# Tuning a minibinder against ubiquitin-fold modifier-conjugating enzyme 1

Target, ubiquitin-fold modifier-conjugating enzyme 1: MTEGWDTGTKETVRKIPLLSINEGPRDKELWEKRLKEELQALIKYIQINKGTDSDWFTITSNKDGTHWSGKCWYVHELIKYEFDFEFDIPATYPTTAPEIKIPSLDGKTAKMYRGGAICLTVHFKPLWAKNSPRFGIGHAMCLGLAPWMAAEIPHMVDNGVISNDS

Starting binder, 63 residues: QTRRERLARQFQTFFQINIAYLEVLLEQARENGDSEETIREIERLKEIFIDAYLRFLRRLRRQ

Predicted starting complex, target first:
Amino acid sequence: MTEGWDTGTKETVRKIPLLSINEGPRDKELWEKRLKEELQALIKYIQINKGTDSDWFTITSNKDGTHWSGKCWYVHELIKYEFDFEFDIPATYPTTAPEIKIPSLDGKTAKMYRGGAICLTVHFKPLWAKNSPRFGIGHAMCLGLAPWMAAEIPHMVDNGVISNDS
Amino acid sequence: QTRRERLARQFQTFFQINIAYLEVLLEQARENGDSEETIREIERLKEIFIDAYLRFLRRLRRQ
């Protein structure tokens, strides 16, 4: 069923911390503290990916941490597909999960809203709501964006909706 | 050869890490007595990854 996974990998990912501060950008002081928690969890996840040669995204933010953007990669049939992604931190964060956009895919799948916002309403958003404020941006990457790509990119490639070549 | 092997390994590891993290979250949810709904949502996300991983492996064999 789940080939290739092992106990050492589970112990490594167990070190990714959960978050605690239940405030978003509306509270300037607590937002700075929340951002510190966000970076700790996100950096740990990124370090794990780099240490296992599976670095599938890069990410950065604006000065106050309210707009995030990056690149992500998905491999289908040994061809690497690259996408730019972005999201804003919603006013009611962390209660409300971020709305991740991949603008280059806008209109190319039914699992996406206008403007390229990927559809995460079925599984990720309910899970996020049940775990607020414990989940943050790193969790949105691994529990939202990654499974969405795994479910959608192969279909779009197979149907000829996207390609690697010009 | 080495390029193909590295790309395949790199993306196999992508699945392994994310599946492993979902397993950890599932274990924690059970230990904490989280609702059956929460446990089910984690299981559903894990199923998405496992299905995609199996499809990835099948396509890798076909080249």
């Amino acid at each position: 069923m789940t080939e290739g996974w092992d106990t050492g990998t589970k112990e490594t990912v167990r070190k990714i911390p959960l978050l605690s501060i239940n405030e978003g950008p509306r509270d300037k002081e607590l937002w700075e503290k929340r951002l510190k928690e966000e970076l700790q969890a996100l950096i740990k996840y990124i370090q794990i990916n780099k240490g296992t040669d599976s670095d599938w995204f890069t990410i950065t933010s604006n000065k106050d941490g309210t707009h995030w953007s990056g690149k992500c990669w998905y491999v289908h049939e040994l061809i690497k597909y690259e996408f730019d992604f972005e999201f804003d931190i919603p006013a009611t964060y962390p209660t409300t999960a971020p709305e991740i956009k991949i603008p280059s895919l806008d209109g190319k799948t039914a699992k996406m809203y206008r403007g390229g916002a990927i559809c995460l309403t079925v599984h990720f958003k309910p899970l996020w709501a049940k775990n607020s404020p414990r989940f943050g941006i790193g969790h949105a990457m691994c529990l939202g964006l990654a499974p969405w790509m795994a479910a959608e990119i192969p279909h779009m490639v197979d149907n000829g909706v996207i390609s690697n070549d010009s | 050869q080495t390029r193909r092997e590295r790309l395949a390994r790199q993306f196999q590891t992508f699945f392994q890490i994310n599946i492993a993290y979902l397993e950890v979250l599932l274990e924690q949810a059970r230990e904490n007595g989280d609702s059956e709904e929460t446990i089910r949502e984690i299981e559903r996300l894990k199923e998405i990854f496992i299905d995609a991983y199996l499809r990835f492996l099948r396509r890798l064999r076909r080249q």

The binder has two helices joined by a loop. Helix 1 runs from the target's Leu78 and Asp53, across Trp56 and Ile48, to Leu143. Helix 2 returns past the target's Leu127, His123 and Pro147.

All structures here are models, and the effects on binding are estimates that no experiment has tested. Each trial makes one substitution in the reference, the best design so far.

## Trial 1: I17T

Problem: Binder Ile17, in helix 1, rests against target Ile48 and Thr52. What happens with the smaller, polar threonine?

Solution: Predicted binding is about the same, so the reference stays. Thr17 hydrogen-bonds to target Thr52, which may offset the lost nonpolar contact.

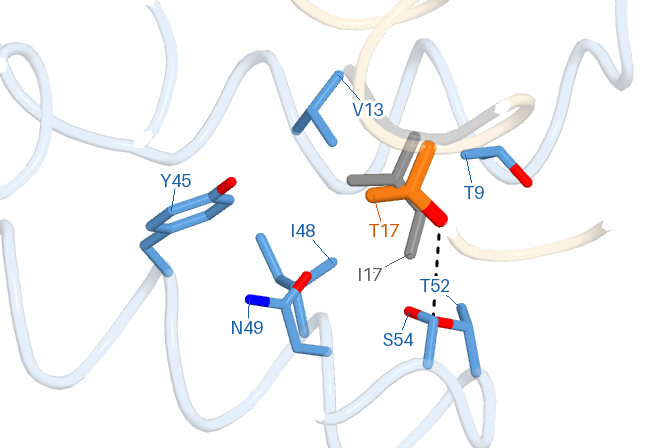
I17T, with the old side chain gray, the new one orange, and target residues including Ile48 and Thr52 blue. Each close-up shows one of several predicted models, with close polar atoms joined by dashes; the text goes by what most predictions agree on, which may be fewer bonds.

## Trial 2: Q16Y

Problem: Gln16 in binder helix 1 lies against target Trp5. Does tyrosine make a better partner for that ring?

Solution: The models show no clear difference, and glutamine remains. Tyr16 meets the same tryptophan, and binder Phe14 gains contact with target Tyr74, but the added ring apparently offers little.

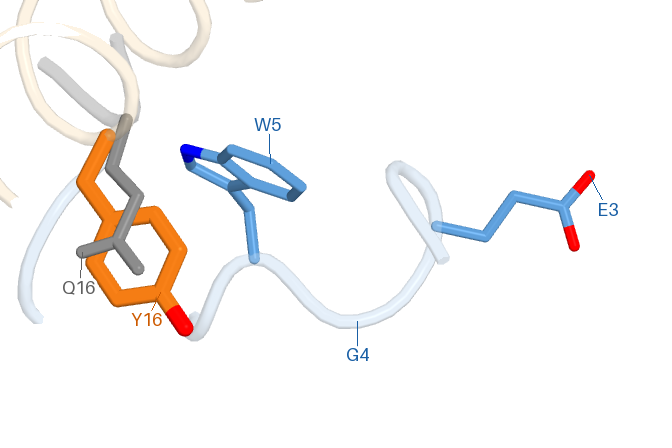
Q16Y beside target Glu3, Gly4 and Trp5.

## Trial 3: Q10L

Problem: Binder Gln10, in helix 1, touches target Asp53. How does leucine fare in its place?

Solution: It is predicted to bind worse and is dropped. Leu10 contacts target Asp53 and Ser54, probably covering polar groups without offering side-chain hydrogen bonds in return.

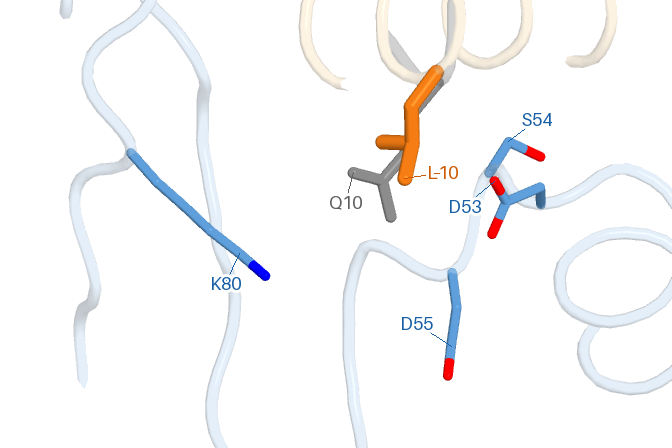
Q10L with target Asp53, Ser54, Asp55 and Lys80.

## Trial 4: L45I

Problem: In helix 2, binder Leu45 sits against target His123 and Pro147. Does a switch to its isomer, isoleucine, matter?

Solution: This design is predicted to bind better and becomes the reference. Ile45 keeps the same partners. Elsewhere, the binder's Gln16 gains a backbone hydrogen bond with target Trp5, while binder Phe49 loses target Ala146's neighbor along the helix face, Ala150. Branching nearer the backbone may improve the fit, though the contacts give no clear explanation.

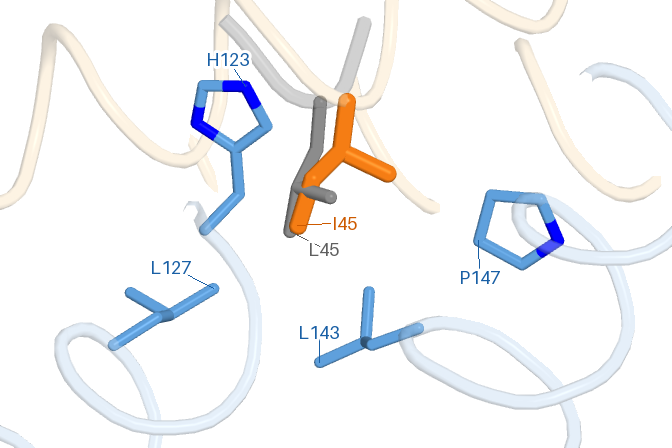
L45I among target His123, Leu127, Leu143 and Pro147.

## Trial 5: D34G

Problem: Asp34, in the binder's loop, forms a salt bridge with target Arg134. What follows when glycine replaces it?

Solution: Expected binding hardly moves, and aspartate stays. Gly34 has no lasting target contact, while binder Glu41 picks up target Pro126. The bridge probably contributes little, as is common for charge pairs exposed to water.

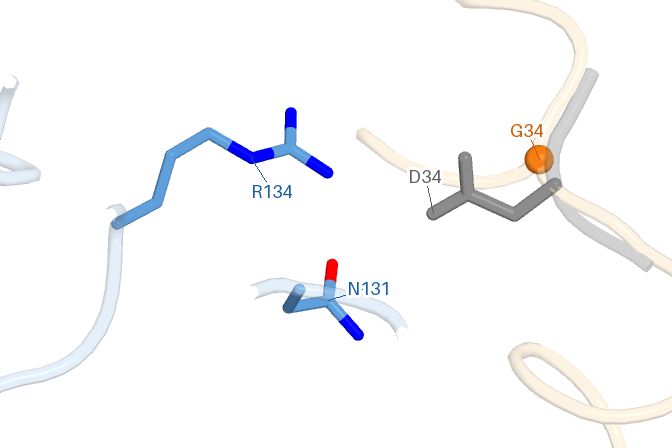
D34G near target Asn131 and Arg134.

## Trial 6: L25D

Problem: Binder Leu25, in helix 1, leans on target Leu143. What does aspartate do here?

Solution: The variant is predicted to bind worse, so leucine remains. Asp25 only grazes target Phe135, His139 and Leu143, and among other shifts binder Tyr21 loses its hydrogen bond to target His139. The likely cost is trading hydrophobic contact for a charge beside a largely nonpolar patch.

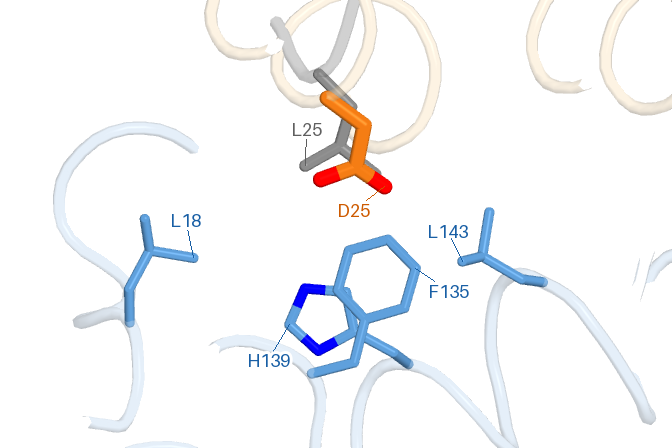
L25D with target Leu18, Phe135, His139 and Leu143.

## Trial 7: I17Y

Problem: Binder Ile17 still contacts target Ile48 and Thr52. How does the larger tyrosine compare?

Solution: Predicted binding is worse, and isoleucine stays. Tyr17 keeps those partners and adds target Thr9, Thr12 and Val13, but the backbone hydrogen bond between binder Gln16 and target Trp5 disappears. Since threonine is tolerated, the ring may crowd this spot: touching more residues need not mean fitting better.

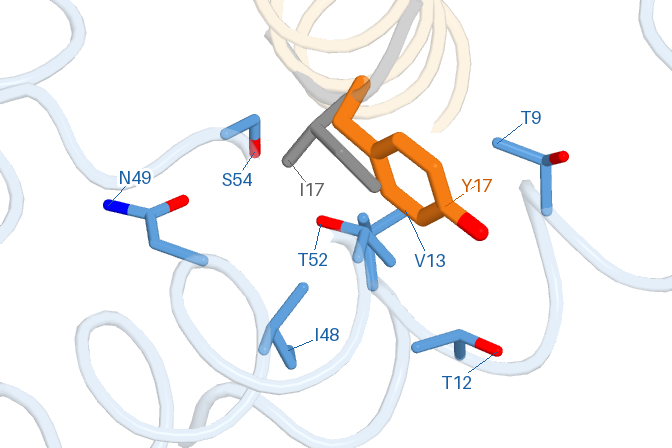
I17Y among target Thr9, Thr12, Val13, Ile48 and Thr52.

## Trial 8: N32R

Problem: Binder Asn32, at the end of helix 1, scarcely reaches target Arg134. What comes of placing arginine there?

Solution: The design is predicted to bind better, and N32R joins L45I in the reference. Arg32 hydrogen-bonds to target Asn131 and lies along target Arg134. These contacts seem to outweigh both the nearby like charge and the loss of binder Gln16's backbone hydrogen bond.

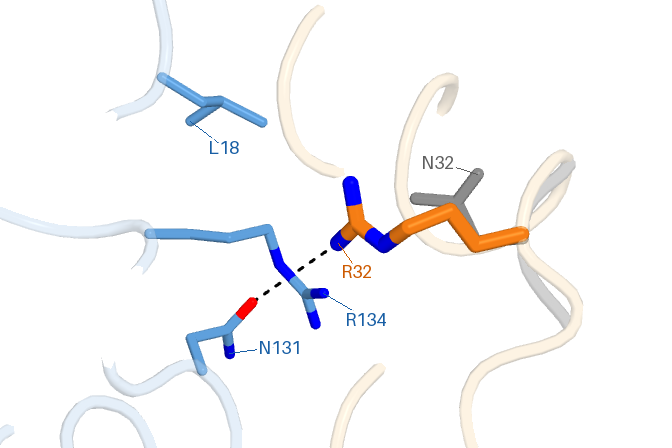
N32R beside target Leu18, Asn131 and Arg134.

## Trial 9: F11Q

Problem: Phe11 in binder helix 1 presses against target Tyr74 and Val75. How does polar glutamine compare with the ring?

Solution: Glutamine is predicted to bind better and is carried forward. Gln11 keeps both contacts and hydrogen-bonds to the backbone of target Val75. Next door, binder Gln10 gains contact with target Trp73, a hydrogen bond to target Lys80 and a backbone hydrogen bond with target Ser54. This polar network plausibly explains the gain.

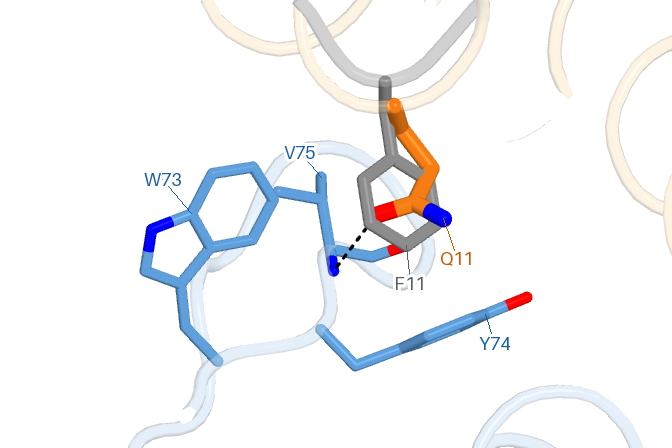
F11Q against target Trp73, Tyr74 and Val75.

## Trial 10: I19D

Problem: Binder Ile19, in helix 1, touches target Trp5. What is the effect of a charged aspartate?

Solution: Modeled binding stays level, leaving the reference as it is. Asp19 hydrogen-bonds to the tryptophan, perhaps replacing the value of the nonpolar contact, while other contacts come and go across both helices.

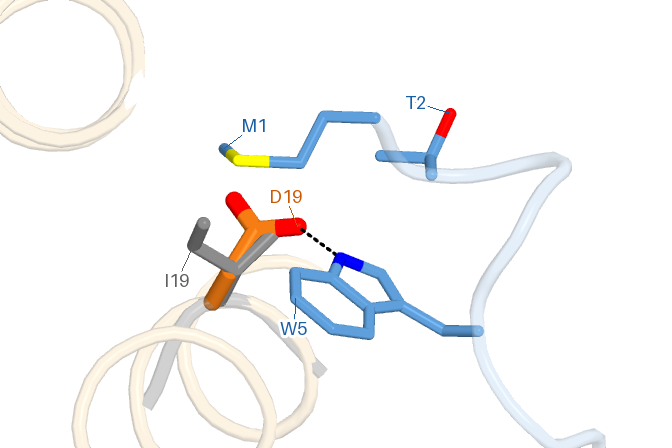
I19D near target Met1, Thr2 and Trp5.

## Trial 11: F14W

Problem: In helix 1, binder Phe14 nestles among target Trp56, Tyr74 and Ala146, and its backbone hydrogen-bonds to target Ser54. What does tryptophan change?

Solution: Very little in predicted binding, so phenylalanine stays. Trp14 preserves these interactions and also reaches target Ala150. The pocket appears to accept a larger ring without rewarding it.

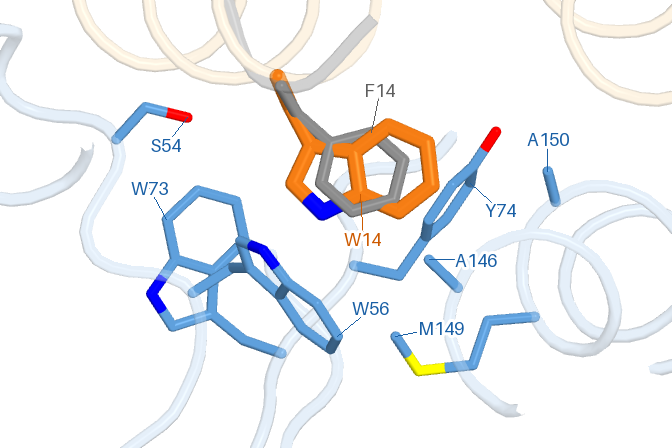
F14W among target Trp56, Tyr74, Ala146 and Ala150.

## Trial 12: R44G

Problem: Binder Arg44, in helix 2, lies against target His123. Does removing its side chain with glycine matter?

Solution: The prediction is essentially unchanged, as is the reference. Gly44 only brushes the histidine, suggesting that this contact is dispensable. Binder Glu23 also gains a salt bridge with target Lys10, which could compensate.

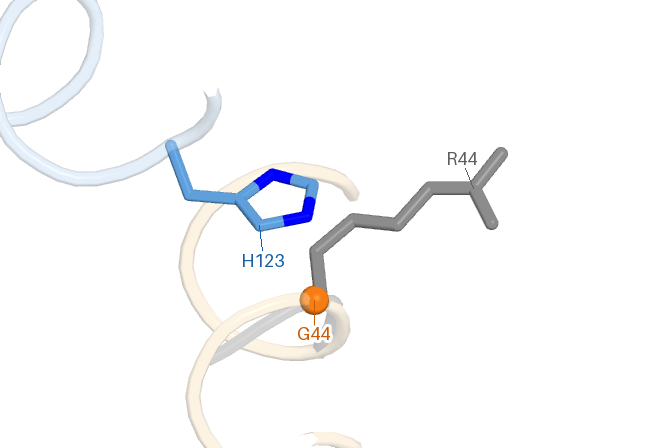
R44G beside target His123.

## Trial 13: Q10R

Problem: Binder Gln10 now hydrogen-bonds with target Asp53, Ser54 and Lys80 and touches target Trp73. How does arginine fare?

Solution: It is predicted to bind about equally well and is not adopted. Arg10 forms salt bridges with target Asp53 and Asp55, but its hydrogen bond to target Lys80 gives way to a close like charge. These effects may cancel. Unlike leucine, arginine still offers this patch polar partners.

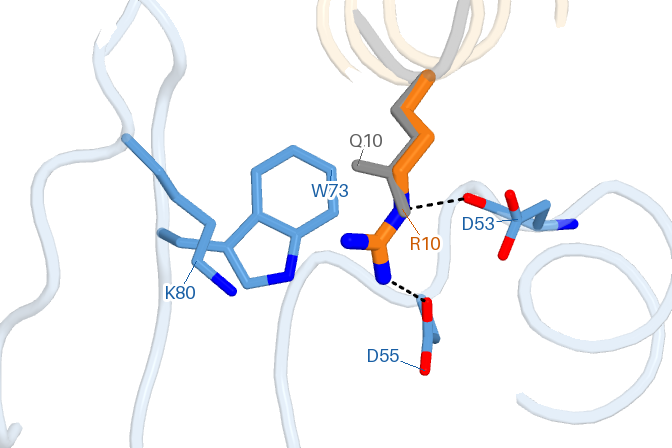
Q10R with target Asp53, Asp55, Trp73 and Lys80.

## Trial 14: A8Q

Problem: Ala8 in binder helix 1 makes glancing contact with target Leu78. What does the longer glutamine bring?

Solution: No clear change in computed binding, so alanine remains. Gln8 also just skims the leucine, suggesting that its extra length finds nothing to engage.

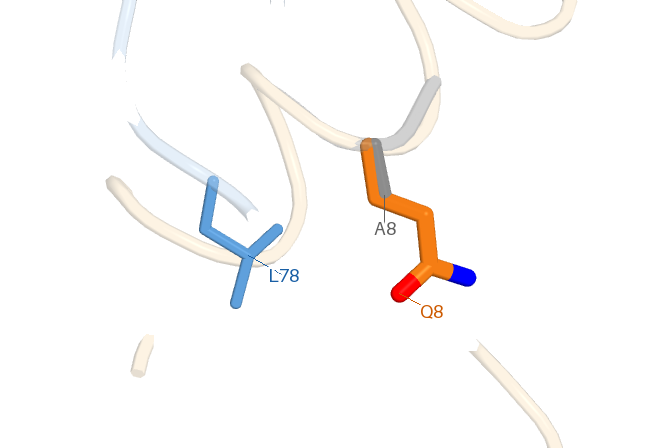
A8Q near target Leu78.

## Trial 15: R44E

Problem: Binder Arg44 still rests on target His123. What if glutamate reverses its charge?

Solution: Predicted binding is comparable, and arginine stays. Glu44 touches the same histidine, as does binder Glu41. Together with the glycine result, this suggests that neither charge nor length matters much here.

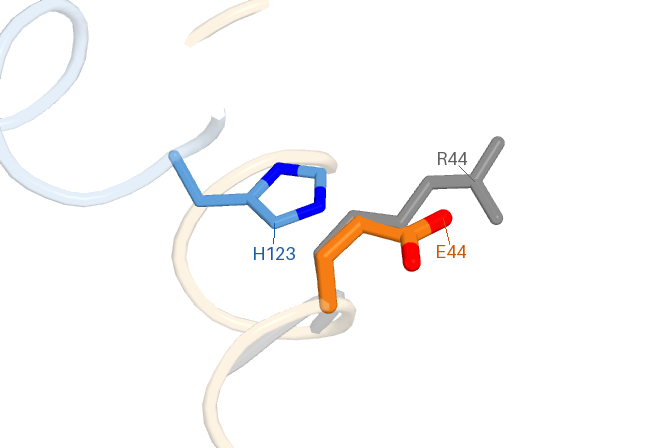
R44E next to target His123.

## Trial 16: I48V

Problem: The binder's own Ile48, in helix 2, meets target Pro147. What happens when it is shortened to valine?

Solution: The two designs are predicted to bind similarly, and the reference holds. Val48 still reaches the proline, so despite some shifted contacts elsewhere, the extra carbon seems unnecessary.

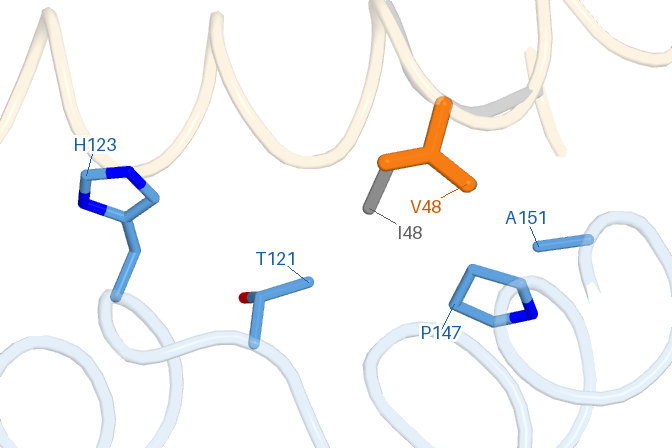
I48V with target Thr121, His123, Pro147 and Ala151.

## Trial 17: Y21L

Problem: Binder Tyr21, in helix 1, contacts target Val13, Ile16, His139 and Cys142, hydrogen-bonding to the histidine. How does leucine compare?

Solution: Expected binding is much the same, and tyrosine stays. Leu21 exchanges target His139 for target Tyr45 and keeps the other partners. Filling this space probably matters more than the hydrogen bond.

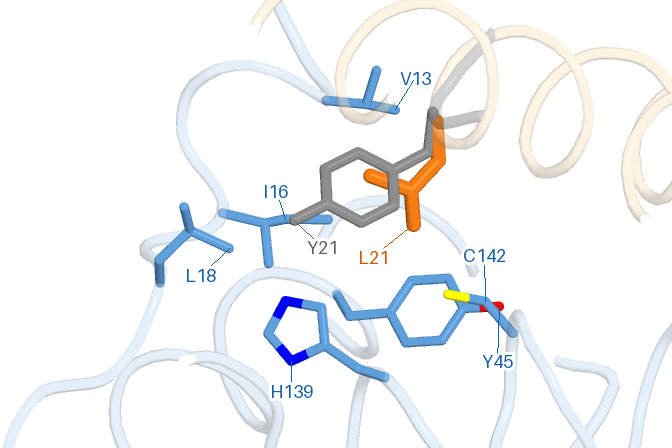
Y21L among target Val13, Ile16, Tyr45, His139 and Cys142.

## Trial 18: I42Y

Problem: Ile42 in binder helix 2 touches target Leu127. What does tyrosine do there?

Solution: It makes no clear difference to predicted binding and is left out. Tyr42 keeps that contact, reaches target Phe135 and hydrogen-bonds to target Asn131. The contacts do not explain why these additions bring no gain.

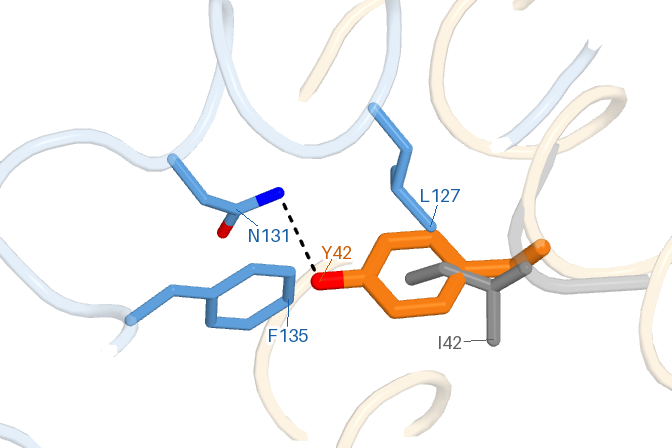
I42Y beside target Leu127, Asn131 and Phe135.

## Trial 19: F14P

Problem: Binder Phe14 engages target Trp56, Tyr74 and Ala146, with a backbone hydrogen bond to target Ser54. What follows from proline?

Solution: The design is predicted to bind worse and is set aside. Pro14 touches only target Ser54 and Trp56, and binder positions 10 and 14 both lose their backbone hydrogen bonds to that serine. Proline probably underfills the pocket and may also distort the helix.

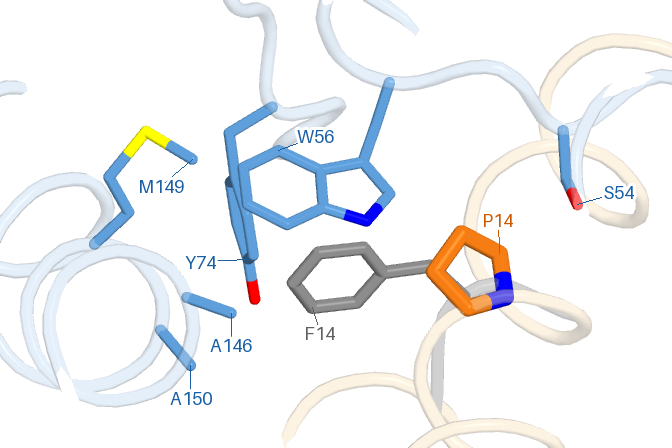
F14P with target Ser54, Trp56, Tyr74 and Ala146.

## The final design: F11Q+N32R+L45I

The best design overall carries these three substitutions and is predicted to bind far better than the starting binder, with a confidently modeled interface.

Final sequence: QTRRERLARQQQTFFQINIAYLEVLLEQARERGDSEETIREIERIKEIFIDAYLRFLRRLRRQ

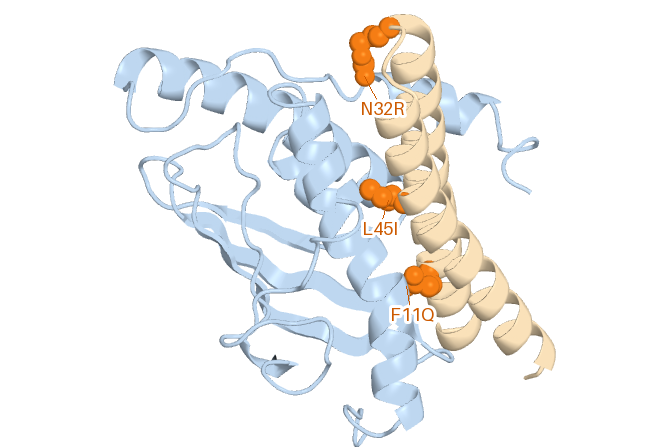
The final complex, with the target pale blue, the binder pale orange and the side chains of F11Q+N32R+L45I as orange spheres.

## What this target wants from a binder

The predictions favor a largely nonpolar center along binder helix 1: an aromatic ring at position 14, a compact branched side chain at 17, tyrosine or leucine at 21, and leucine at 25. On helix 2, they prefer isoleucine to leucine at 45, against target His123 and Pro147.

On either side of that center, they favor hydrogen bonds. Binder Gln11 reaches the backbone of target Val75, glutamine or arginine at 10 suits target Asp53, and binder Arg32 reaches target Asn131. Binder positions 8, 16, 19, 34, 42, 44 and 48 tolerate the single substitutions tried without predicted benefit.

The models argue against leucine in the polar setting of position 10, proline at 14, a ring as bulky as tyrosine at 17, and aspartate at the hydrophobic position 25.